# Designing a minibinder for a TFIIS-type domain-containing protein

The target is a TFIIS-type domain-containing protein from Geobacteraceae, possibly just one domain of it. Its site combines a long helix with neighbouring strands and loops.

Target sequence: MKVTEKQLKARCSELNLGPLKDTAFGLKIERTSRGYTCSLVYRDSTPPEILIADASAAEADACISGVATTSTVYKAIQGTIKPEFVPQEVFVKQHGERCPKCGSRDINPGHITSAKGELIQWHACGRCATTWHSLYRLTGYELPVALGDGAAP

The starting binder, a helical protein of 93 residues: SPELVEAFIERFKESSDPDQPRLQLAHIAFLLRYIADYQPPEEAERAAREAIRRLRAEGRIVFSDEDAERQFRRLRRYLRRRRDRDRDRDRDR

This is the structural model for those sequences.
């Protein structure tokens, strides 16, 4: 049972073009003087994450197979573990203070855009990394409290 | 969610080698990141901890609790870096 570097790279490429293509990452395999390193490589500038290092060809192949099995079968059950967002009404009752996906109060408000009396503000959850736009609508105005208004009715 | 715990267990059983702790840990690392694209990270971590507890009770896990905690720390570090990257992108706008 021989597995070549070329075969390992071909398996990685196949996963990257198939089940991993819509994820935030891909799989990379490298030959070094100490063996093979299998890593997750991210589509943004996030540093790579090593899954296994200094591996034999057999160990690298097993690592790739684990990724393949997990990725391929996972789609069949995705509908049972898809995230659910709270209803709009619940989000509004919470004054937008919680992530609509995980309920965390660790929210990072971002840029505000204004158009036609509405404000749209980008948010990201610090716990689950979900992003959303909070919507703010003009509801009215009020006059400031005047100085010297203590002279009773 | 119970469904997430069962999904974790099934994926781990299908892809893990019961006598290879390095491969088990590589799989945990991959699975945590893969699931975090679809689930809140705290729920993914909670489900992973429950799944590990059940798999260890069944004798299917050969890595230590310390090794598992290291993988959870790596996940949290990854998520922190991802959050910092998003903040830098907003600043560059």
């Amino acid at each position: 049972m021989k597995v070549t570097e070329k075969q390992l790279k071909a398996r990685c490429s196949e996963l990257n073009l198939g089940p991993l293509k819509d994820t935030a990452f891909g799989l990379k395999i490298e030959r070094t003087s100490r063996g093979y390193t299998c890593s997750l490589v991210y589509r943004d500038s996030t540093p790579p994450e090593i899954l296994i290092a200094d591996a034999s060809a057999a160990e690298a192949d097993a690592c790739i197979s684990g990724v393949a099995t997990t990725s391929t079968v996972y789609k069949a059950i995705q509908g049972t573990i898809k995230p659910e967002f709270v209803p709009q009404e619940v989000f509004v009752k919470q004054h937008g203070e919680r992530c609509p996906k995980c309920g965390s109060r660790d929210i990072n408000p971002g840029h505000i855009t204004s158009a036609k009396g509405e404000l749209i503000q980008w948010h990201a959850c610090g716990r689950c990394a979900t992003t959303w736009h909070s919507l703010y609508r003009l509801t009215g105005y009020e006059l400031p409290v005047a100085l010297g208004d203590g002279a009773a009715p | 969610s119970p469904e997430l715990v069962e999904a974790f267990i099934e994926r781990f059983k299908e892809s893990s080698d019961p006598d290879q702790p390095r491969l088990q840990l590589a799989h945990i690392a991959f699975l945590l990141r893969y699931i975090a694209d679809y689930q809140p990270p705290e729920e993914a971590e909670r489900a992973a901890r429950e799944a590990i507890r059940r798999l260890r009770a069944e004798g299917r896990i050969v890595f230590s609790d310390e090794d598992a905690e290291r993988q959870f720390r790596r996940l949290r570090r990854y998520l922190r870096r991802r959050r910092d990257r998003d903040r830098d992108r907003d600043r560059d706008r």

All structures, and all judgements of whether binding rises, falls or holds, are computed rather than measured. Each trial mutates the current lead, the best design so far. Residues belong to the binder unless marked as the target's.

## Trial 1

Problem: How does p.Arg11Ala affect predicted recognition of the target?

Solution: Predicted recognition improves. In helix 1, Arg11 touches target Val73, whereas alanine meets both target Thr70 and Val73. Glu10 and Glu14 also reach that valine, and Ser15 hydrogen-bonds to target Thr70 as His27 loses touch with it. The smaller side chain may let the helices settle closer. The mutation is kept.

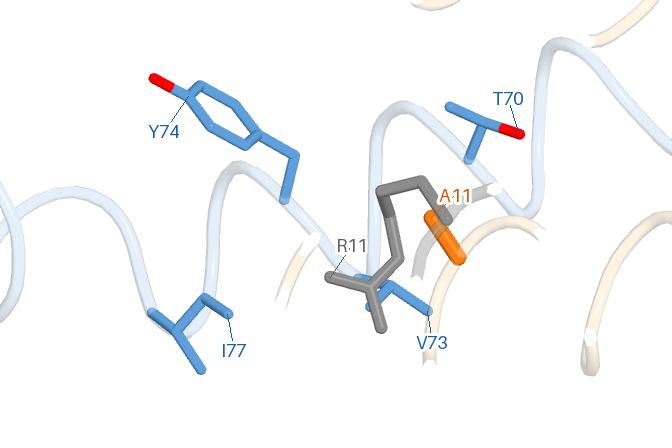
p.Arg11Ala, old side chain gray and new orange, with target Thr70, Val73, Tyr74 and Ile77 in blue. Dashes in these pictures mark polar contacts in a single prediction; a bond that most other predictions lack is treated as absent in the text.

## Trial 2

Problem: What do p.Leu4Val and p.Tyr38Ser do to the modelled interaction?

Solution: Nothing notable; it is predicted to hold. Position 4 in helix 1 only grazes the target either way. In helix 2, serine largely gives up Tyr38's packing against target Tyr74 and Gln78, suggesting that this ring is dispensable. The current lead stays.

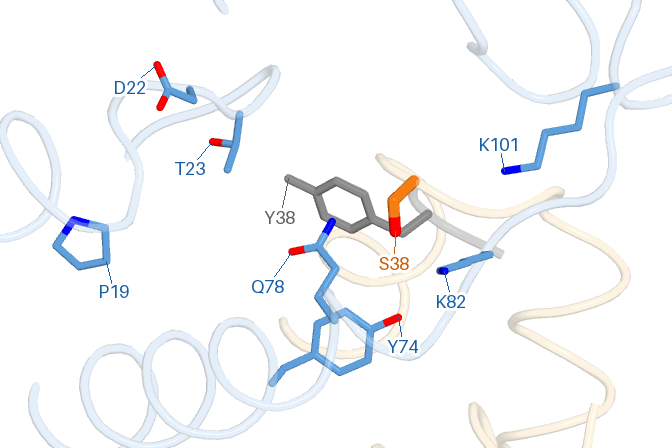
p.Tyr38Ser, with target Tyr74 and Gln78.

## Trial 3

Problem: With p.Glu14Asp, p.Tyr34Glu and p.Arg74Lys, is the predicted binder better, worse or equivalent?

Solution: Worse, by prediction, so none is kept. Tyr34 in helix 2 covers target Leu20, Thr23 and Phe25; glutamate abandons these while pairing with target Lys75. Asp14 loses target Thr69, and Lys74 in helix 4 pairs with target Glu49. The new salt bridges may not repay the lost hydrophobic packing, though no mutation is isolated.

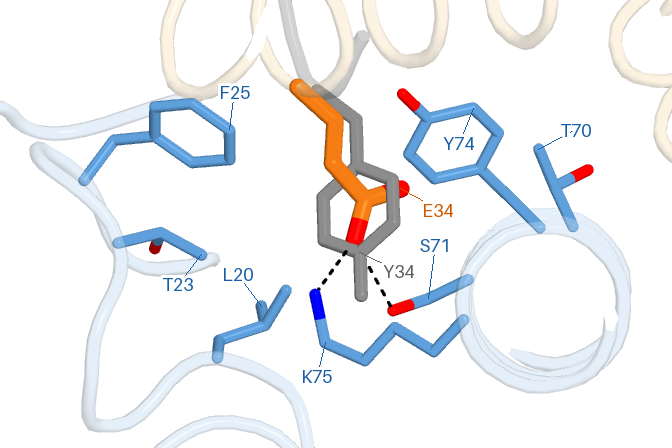
p.Tyr34Glu, with target Leu20, Thr23, Phe25, Ser71, Tyr74 and Lys75.

## Trial 4

Problem: Are p.Glu3Ile and p.Ala26Ile expected to give the target a stronger partner than the current lead?

Solution: No, a far weaker one is predicted. Position 3 in helix 1 still touches target Ile81. In helix 2, Ile26 adds target Ile52 to alanine's contact with target Leu51, but Phe30 loses that leucine and Arg33 loses target Leu40. The branched side chain may crowd its neighbours. Both mutations are dropped.

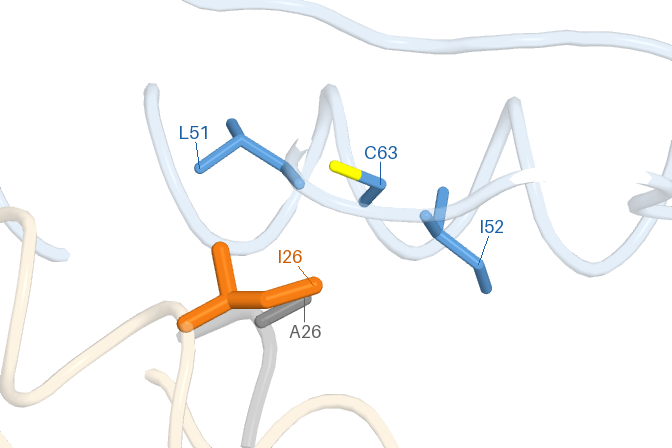
p.Ala26Ile, with target Leu51, Ile52 and Cys63.

## Trial 5

Problem: What do p.His27Asn and p.Asp37Gln do to computed affinity?

Solution: They raise computed affinity, and both helix 2 mutations are kept. Asn27 only skims target Gly66, where histidine rested. Gln37 preserves the hydrogen bond to the backbone of target Ala24 and adds packing against target Thr23 and Phe25. Its longer, neutral side chain plausibly suits this partly hydrophobic patch, although either mutation could be responsible.

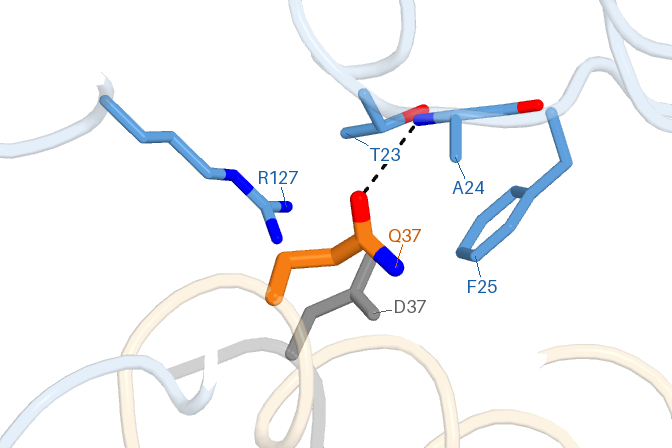
p.Asp37Gln, with target Thr23, Ala24 and Phe25.

## Trial 6

Problem: After p.Leu4Tyr, p.Ser15Arg and p.Arg33Val, is the binder expected to attach better?

Solution: No, it is predicted to attach far less well. In helix 2, Val33 still touches target Phe25 and Leu40 but loses arginine's hydrogen bond to target Tyr42 and salt bridge to target Glu49. In helix 1, Arg15 hydrogen-bonds to target Thr69 instead of Thr70, and Tyr4 adds target Tyr74. Lost polar contacts or added bulk could explain the fall. None is kept.

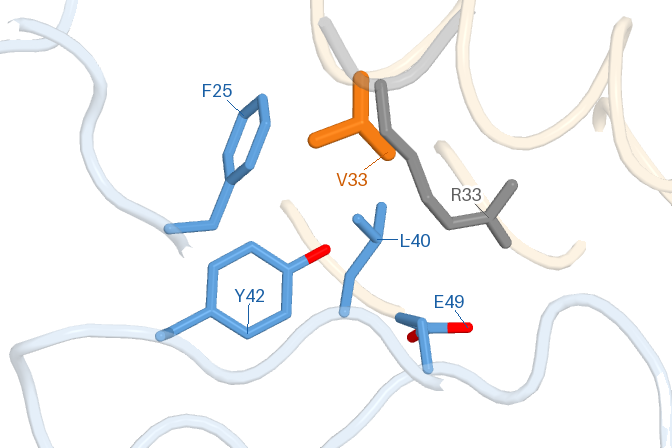
p.Arg33Val, with target Phe25, Leu40, Tyr42 and Glu49.

## Trial 7

Problem: What is the effect of p.Phe30Thr, p.Arg33Glu and p.Arg83Leu on modelled recognition?

Solution: Modelled recognition suffers greatly, and the current lead stays. Unlike phenylalanine, Thr30 in helix 2 does not reach target Leu20, Phe25 or Leu40. Glu33 loses the salt bridge and brings negative charge near target Glu49. Position 83 in helix 4 makes no lasting contact either way. Uncovered hydrophobic surface and charge reversal are both plausible causes.

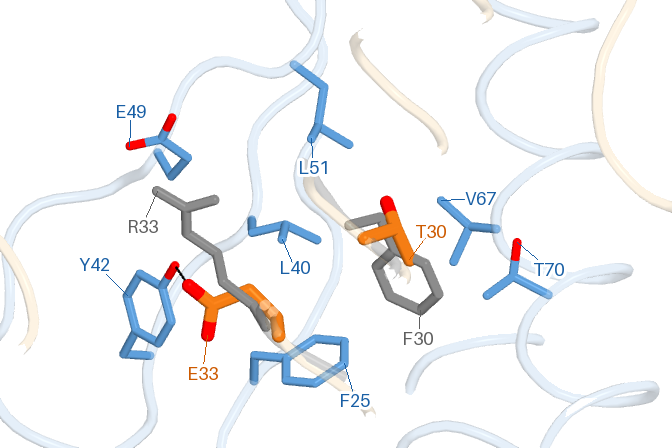
p.Phe30Thr and p.Arg33Glu, with target Phe25, Leu40, Tyr42, Glu49 and Val67.

## Trial 8

Problem: What do p.Glu14Arg, p.Val62Thr and p.Leu79Ala do to the predicted interaction?

Solution: They are predicted to tighten it, and all three are kept. In helix 1, Arg14 spans target Thr69 and Val73, where glutamate touches only the valine. Positions 62, in a loop, and 79, in helix 4, stay off the interface. Elsewhere, Arg22 gains a hydrogen bond to the backbone of target Asp54, and Arg81 meets target Pro47. Arginine's reach may help, but so may indirect adjustments.

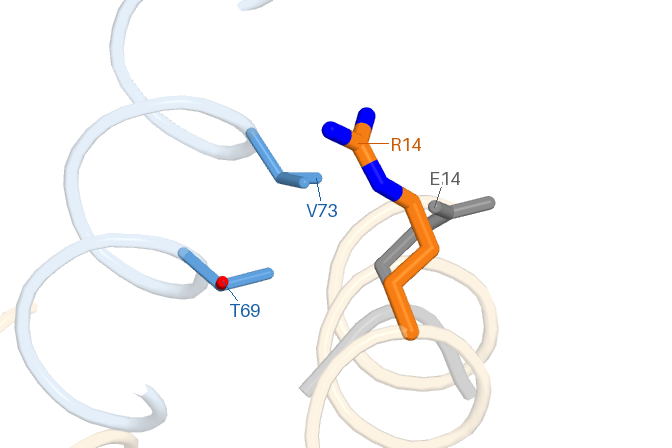
p.Glu14Arg, with target Thr69 and Val73.

## Trial 9

Problem: Do p.Leu4Phe, p.Glu43Leu and p.Arg85Glu make a better, worse or equivalent predicted binder?

Solution: A worse predicted binder, so none is kept. Phe4 adds target Tyr74. Leu43 in helix 3 trades contacts with target Glu84 and Phe85 for target Val86. Glu85 in helix 4 loses the salt bridge to target Asp44 and hydrogen-bonds to target Ser45 instead of Thr46. The new packing may not offset the lost polar contacts.

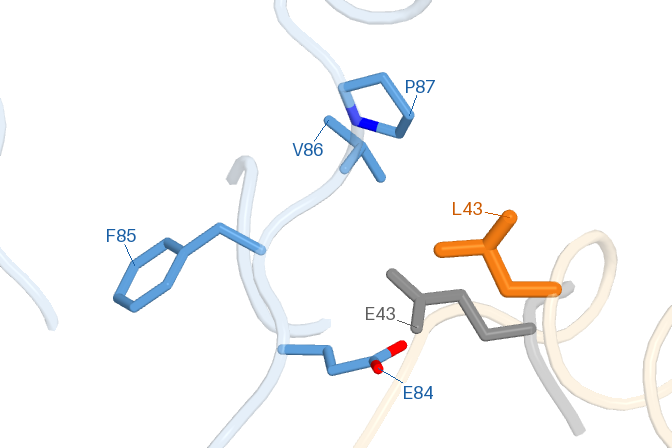
p.Glu43Leu, with target Glu84, Phe85 and Val86.

## Trial 10

Problem: Is p.Arg14Leu predicted to give the target a stronger partner?

Solution: No, an equivalent one is predicted, so Arg14 stays. Leucine keeps target Thr69 but loses target Val73. Neither that contact nor the positive charge seems essential at this helix 1 position.

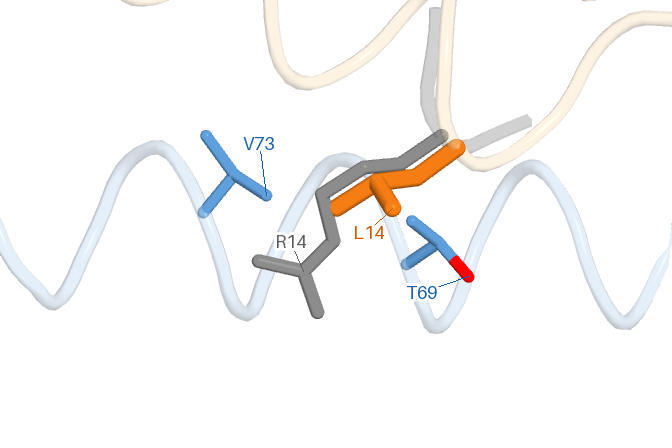
p.Arg14Leu, with target Thr69 and Val73.

## Trial 11

Problem: What do p.Ser1His and p.Arg22Met do to predicted affinity?

Solution: They lower predicted affinity and are dropped. In helix 2, Met22 still lies against target Ile52, but cannot reproduce arginine's salt bridge to target Glu59 or hydrogen bonds to the backbone of target Ala53 and Asp54. At the N-terminus, His1 exchanges a backbone hydrogen bond to target Glu84 for contacts with target Ile81 and Lys82. Either loss could matter.

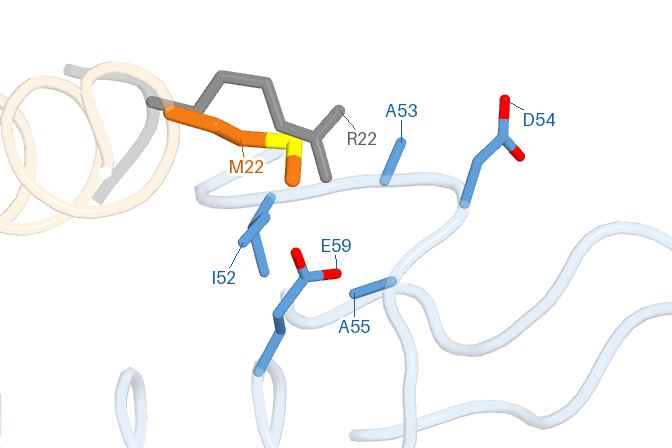
p.Arg22Met, with target Ile52, Ala53, Asp54 and Glu59.

## Trial 12

Problem: After p.Arg33Gln and p.Glu43Asp, does the modelled binder attach better?

Solution: No, modelled attachment is about as before, and the current lead stays. Gln33 loses the salt bridge to target Glu49 but retains packing against target Phe25 and Leu40 and the hydrogen bond to target Tyr42. Asp43 remains beside target Glu84. The salt bridge appears dispensable, although new contacts from Tyr38 to target Thr23 and Lys75 may compensate.

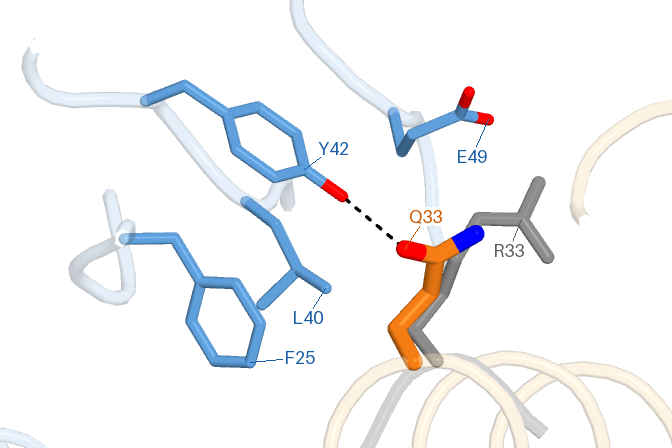
p.Arg33Gln, with target Phe25, Leu40, Tyr42 and Glu49.

## Trial 13

Problem: How does p.Ser1Tyr affect computed recognition?

Solution: Computed recognition suffers greatly, so Ser1 stays. Its backbone hydrogen-bonds to target Glu84, whereas tyrosine finds no stable contact. A bulky ring may displace the N-terminus, though this lost bond hardly explains so large a fall.

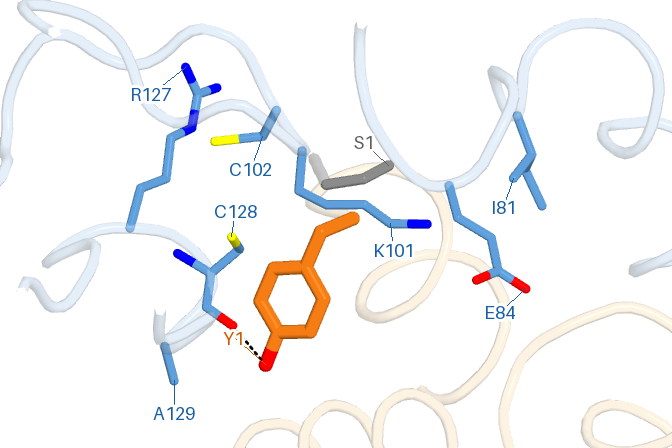
p.Ser1Tyr, with target Ile81 and Glu84.

## Trial 14

Problem: What does p.Tyr78Val do to the modelled interaction?

Solution: Nothing notable; it is predicted to hold, and Tyr78 stays. In helix 4, valine touches target Glu49 instead of Tyr42 and Thr46. Arg33 loses its hydrogen bond to target Tyr42, while Arg82 gains a salt bridge to target Asp44. This edge seems able to exchange contacts at little cost.

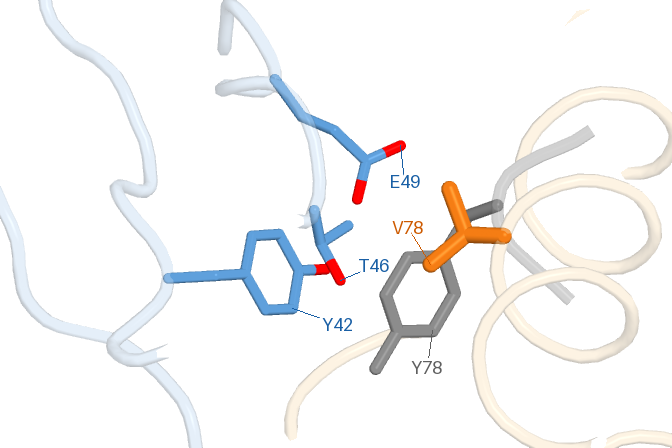
p.Tyr78Val, with target Tyr42, Thr46 and Glu49.

## Trial 15

Problem: With p.Gln37Ala and p.Tyr78His, is the predicted binder better, worse or equivalent?

Solution: Worse, by prediction, and neither is kept. Ala37 retains target Thr23 but loses target Phe25 and the hydrogen bond to target Ala24. His78 keeps target Thr46 but loses target Tyr42. Since position 78 tolerates valine, shortening Gln37 is the likelier cause, though histidine may carry its own cost.

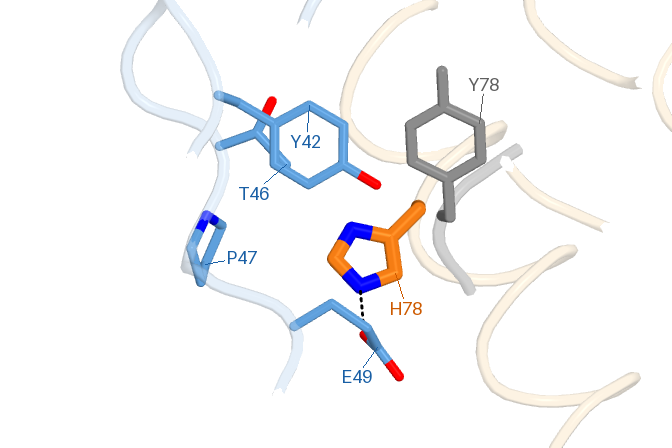
p.Tyr78His, with target Tyr42, Thr46 and Pro47.

## Trial 16

Problem: Is p.Ser15Asn expected to give the target a stronger partner?

Solution: No, an equivalent one is expected, so Ser15 stays. In helix 1, asparagine keeps serine's contact with target Thr69, adds a hydrogen bond to it and touches target Gly66. The new bond may merely replace one to water.

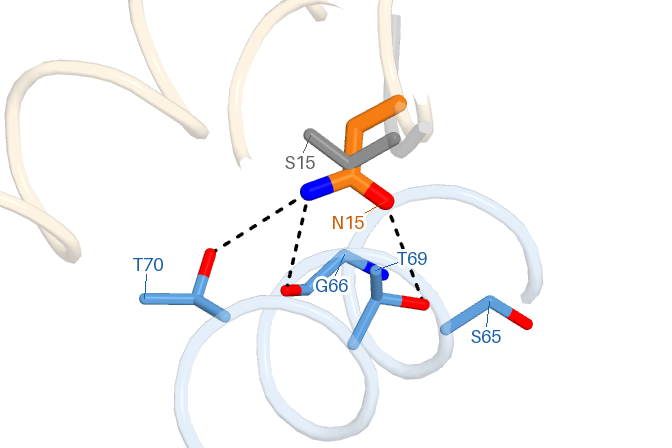
p.Ser15Asn, with target Gly66 and Thr69.

## What this target wants

The best design comes from trial 8 and carries p.Arg11Ala, p.Glu14Arg, p.His27Asn, p.Asp37Gln, p.Val62Thr and p.Leu79Ala. It is predicted to bind far better than the start, with a confidently modelled interface.

Final sequence: SPELVEAFIEAFKRSSDPDQPRLQLANIAFLLRYIAQYQPPEEAERAAREAIRRLRAEGRITFSDEDAERQFRRLRRYARRRRDRDRDRDRDR

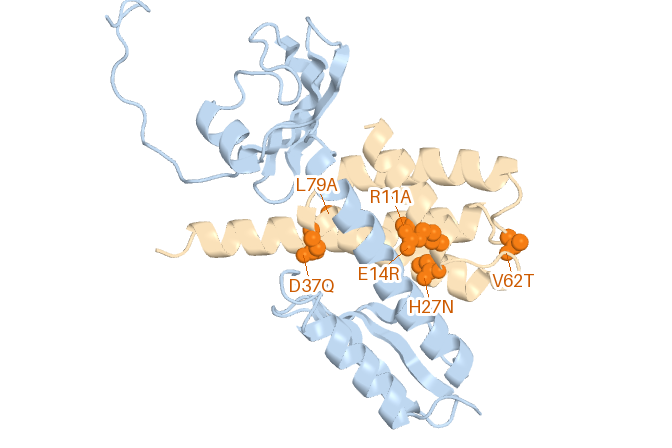
The final complex, target pale blue and binder pale orange, with side chains that differ from the start as orange spheres.

Helix 2 carries the core of the modelled interface. The predictions favor aromatic Phe30 and Tyr34 over the hydrophobic patch around target Leu20, a small residue at 26, Arg22 beside target Glu59, and Gln37 reaching the backbone of target Ala24. Position 33 suits a long hydrogen-bond donor, arginine or glutamine. These preferences are inferred from combined mutations.

Single mutations give firmer support to alanine over arginine at 11, facing target Thr70 and Val73, and serine over tyrosine at 1. Positions 14, 15 and 78 tolerate leucine, asparagine and valine, respectively.

The predictions disfavor designs with rings at 1 or 4, isoleucine at 26, shortened side chains at 30 or 37, or glutamate at 33, 34 or 85, although most of these changes are never tested alone.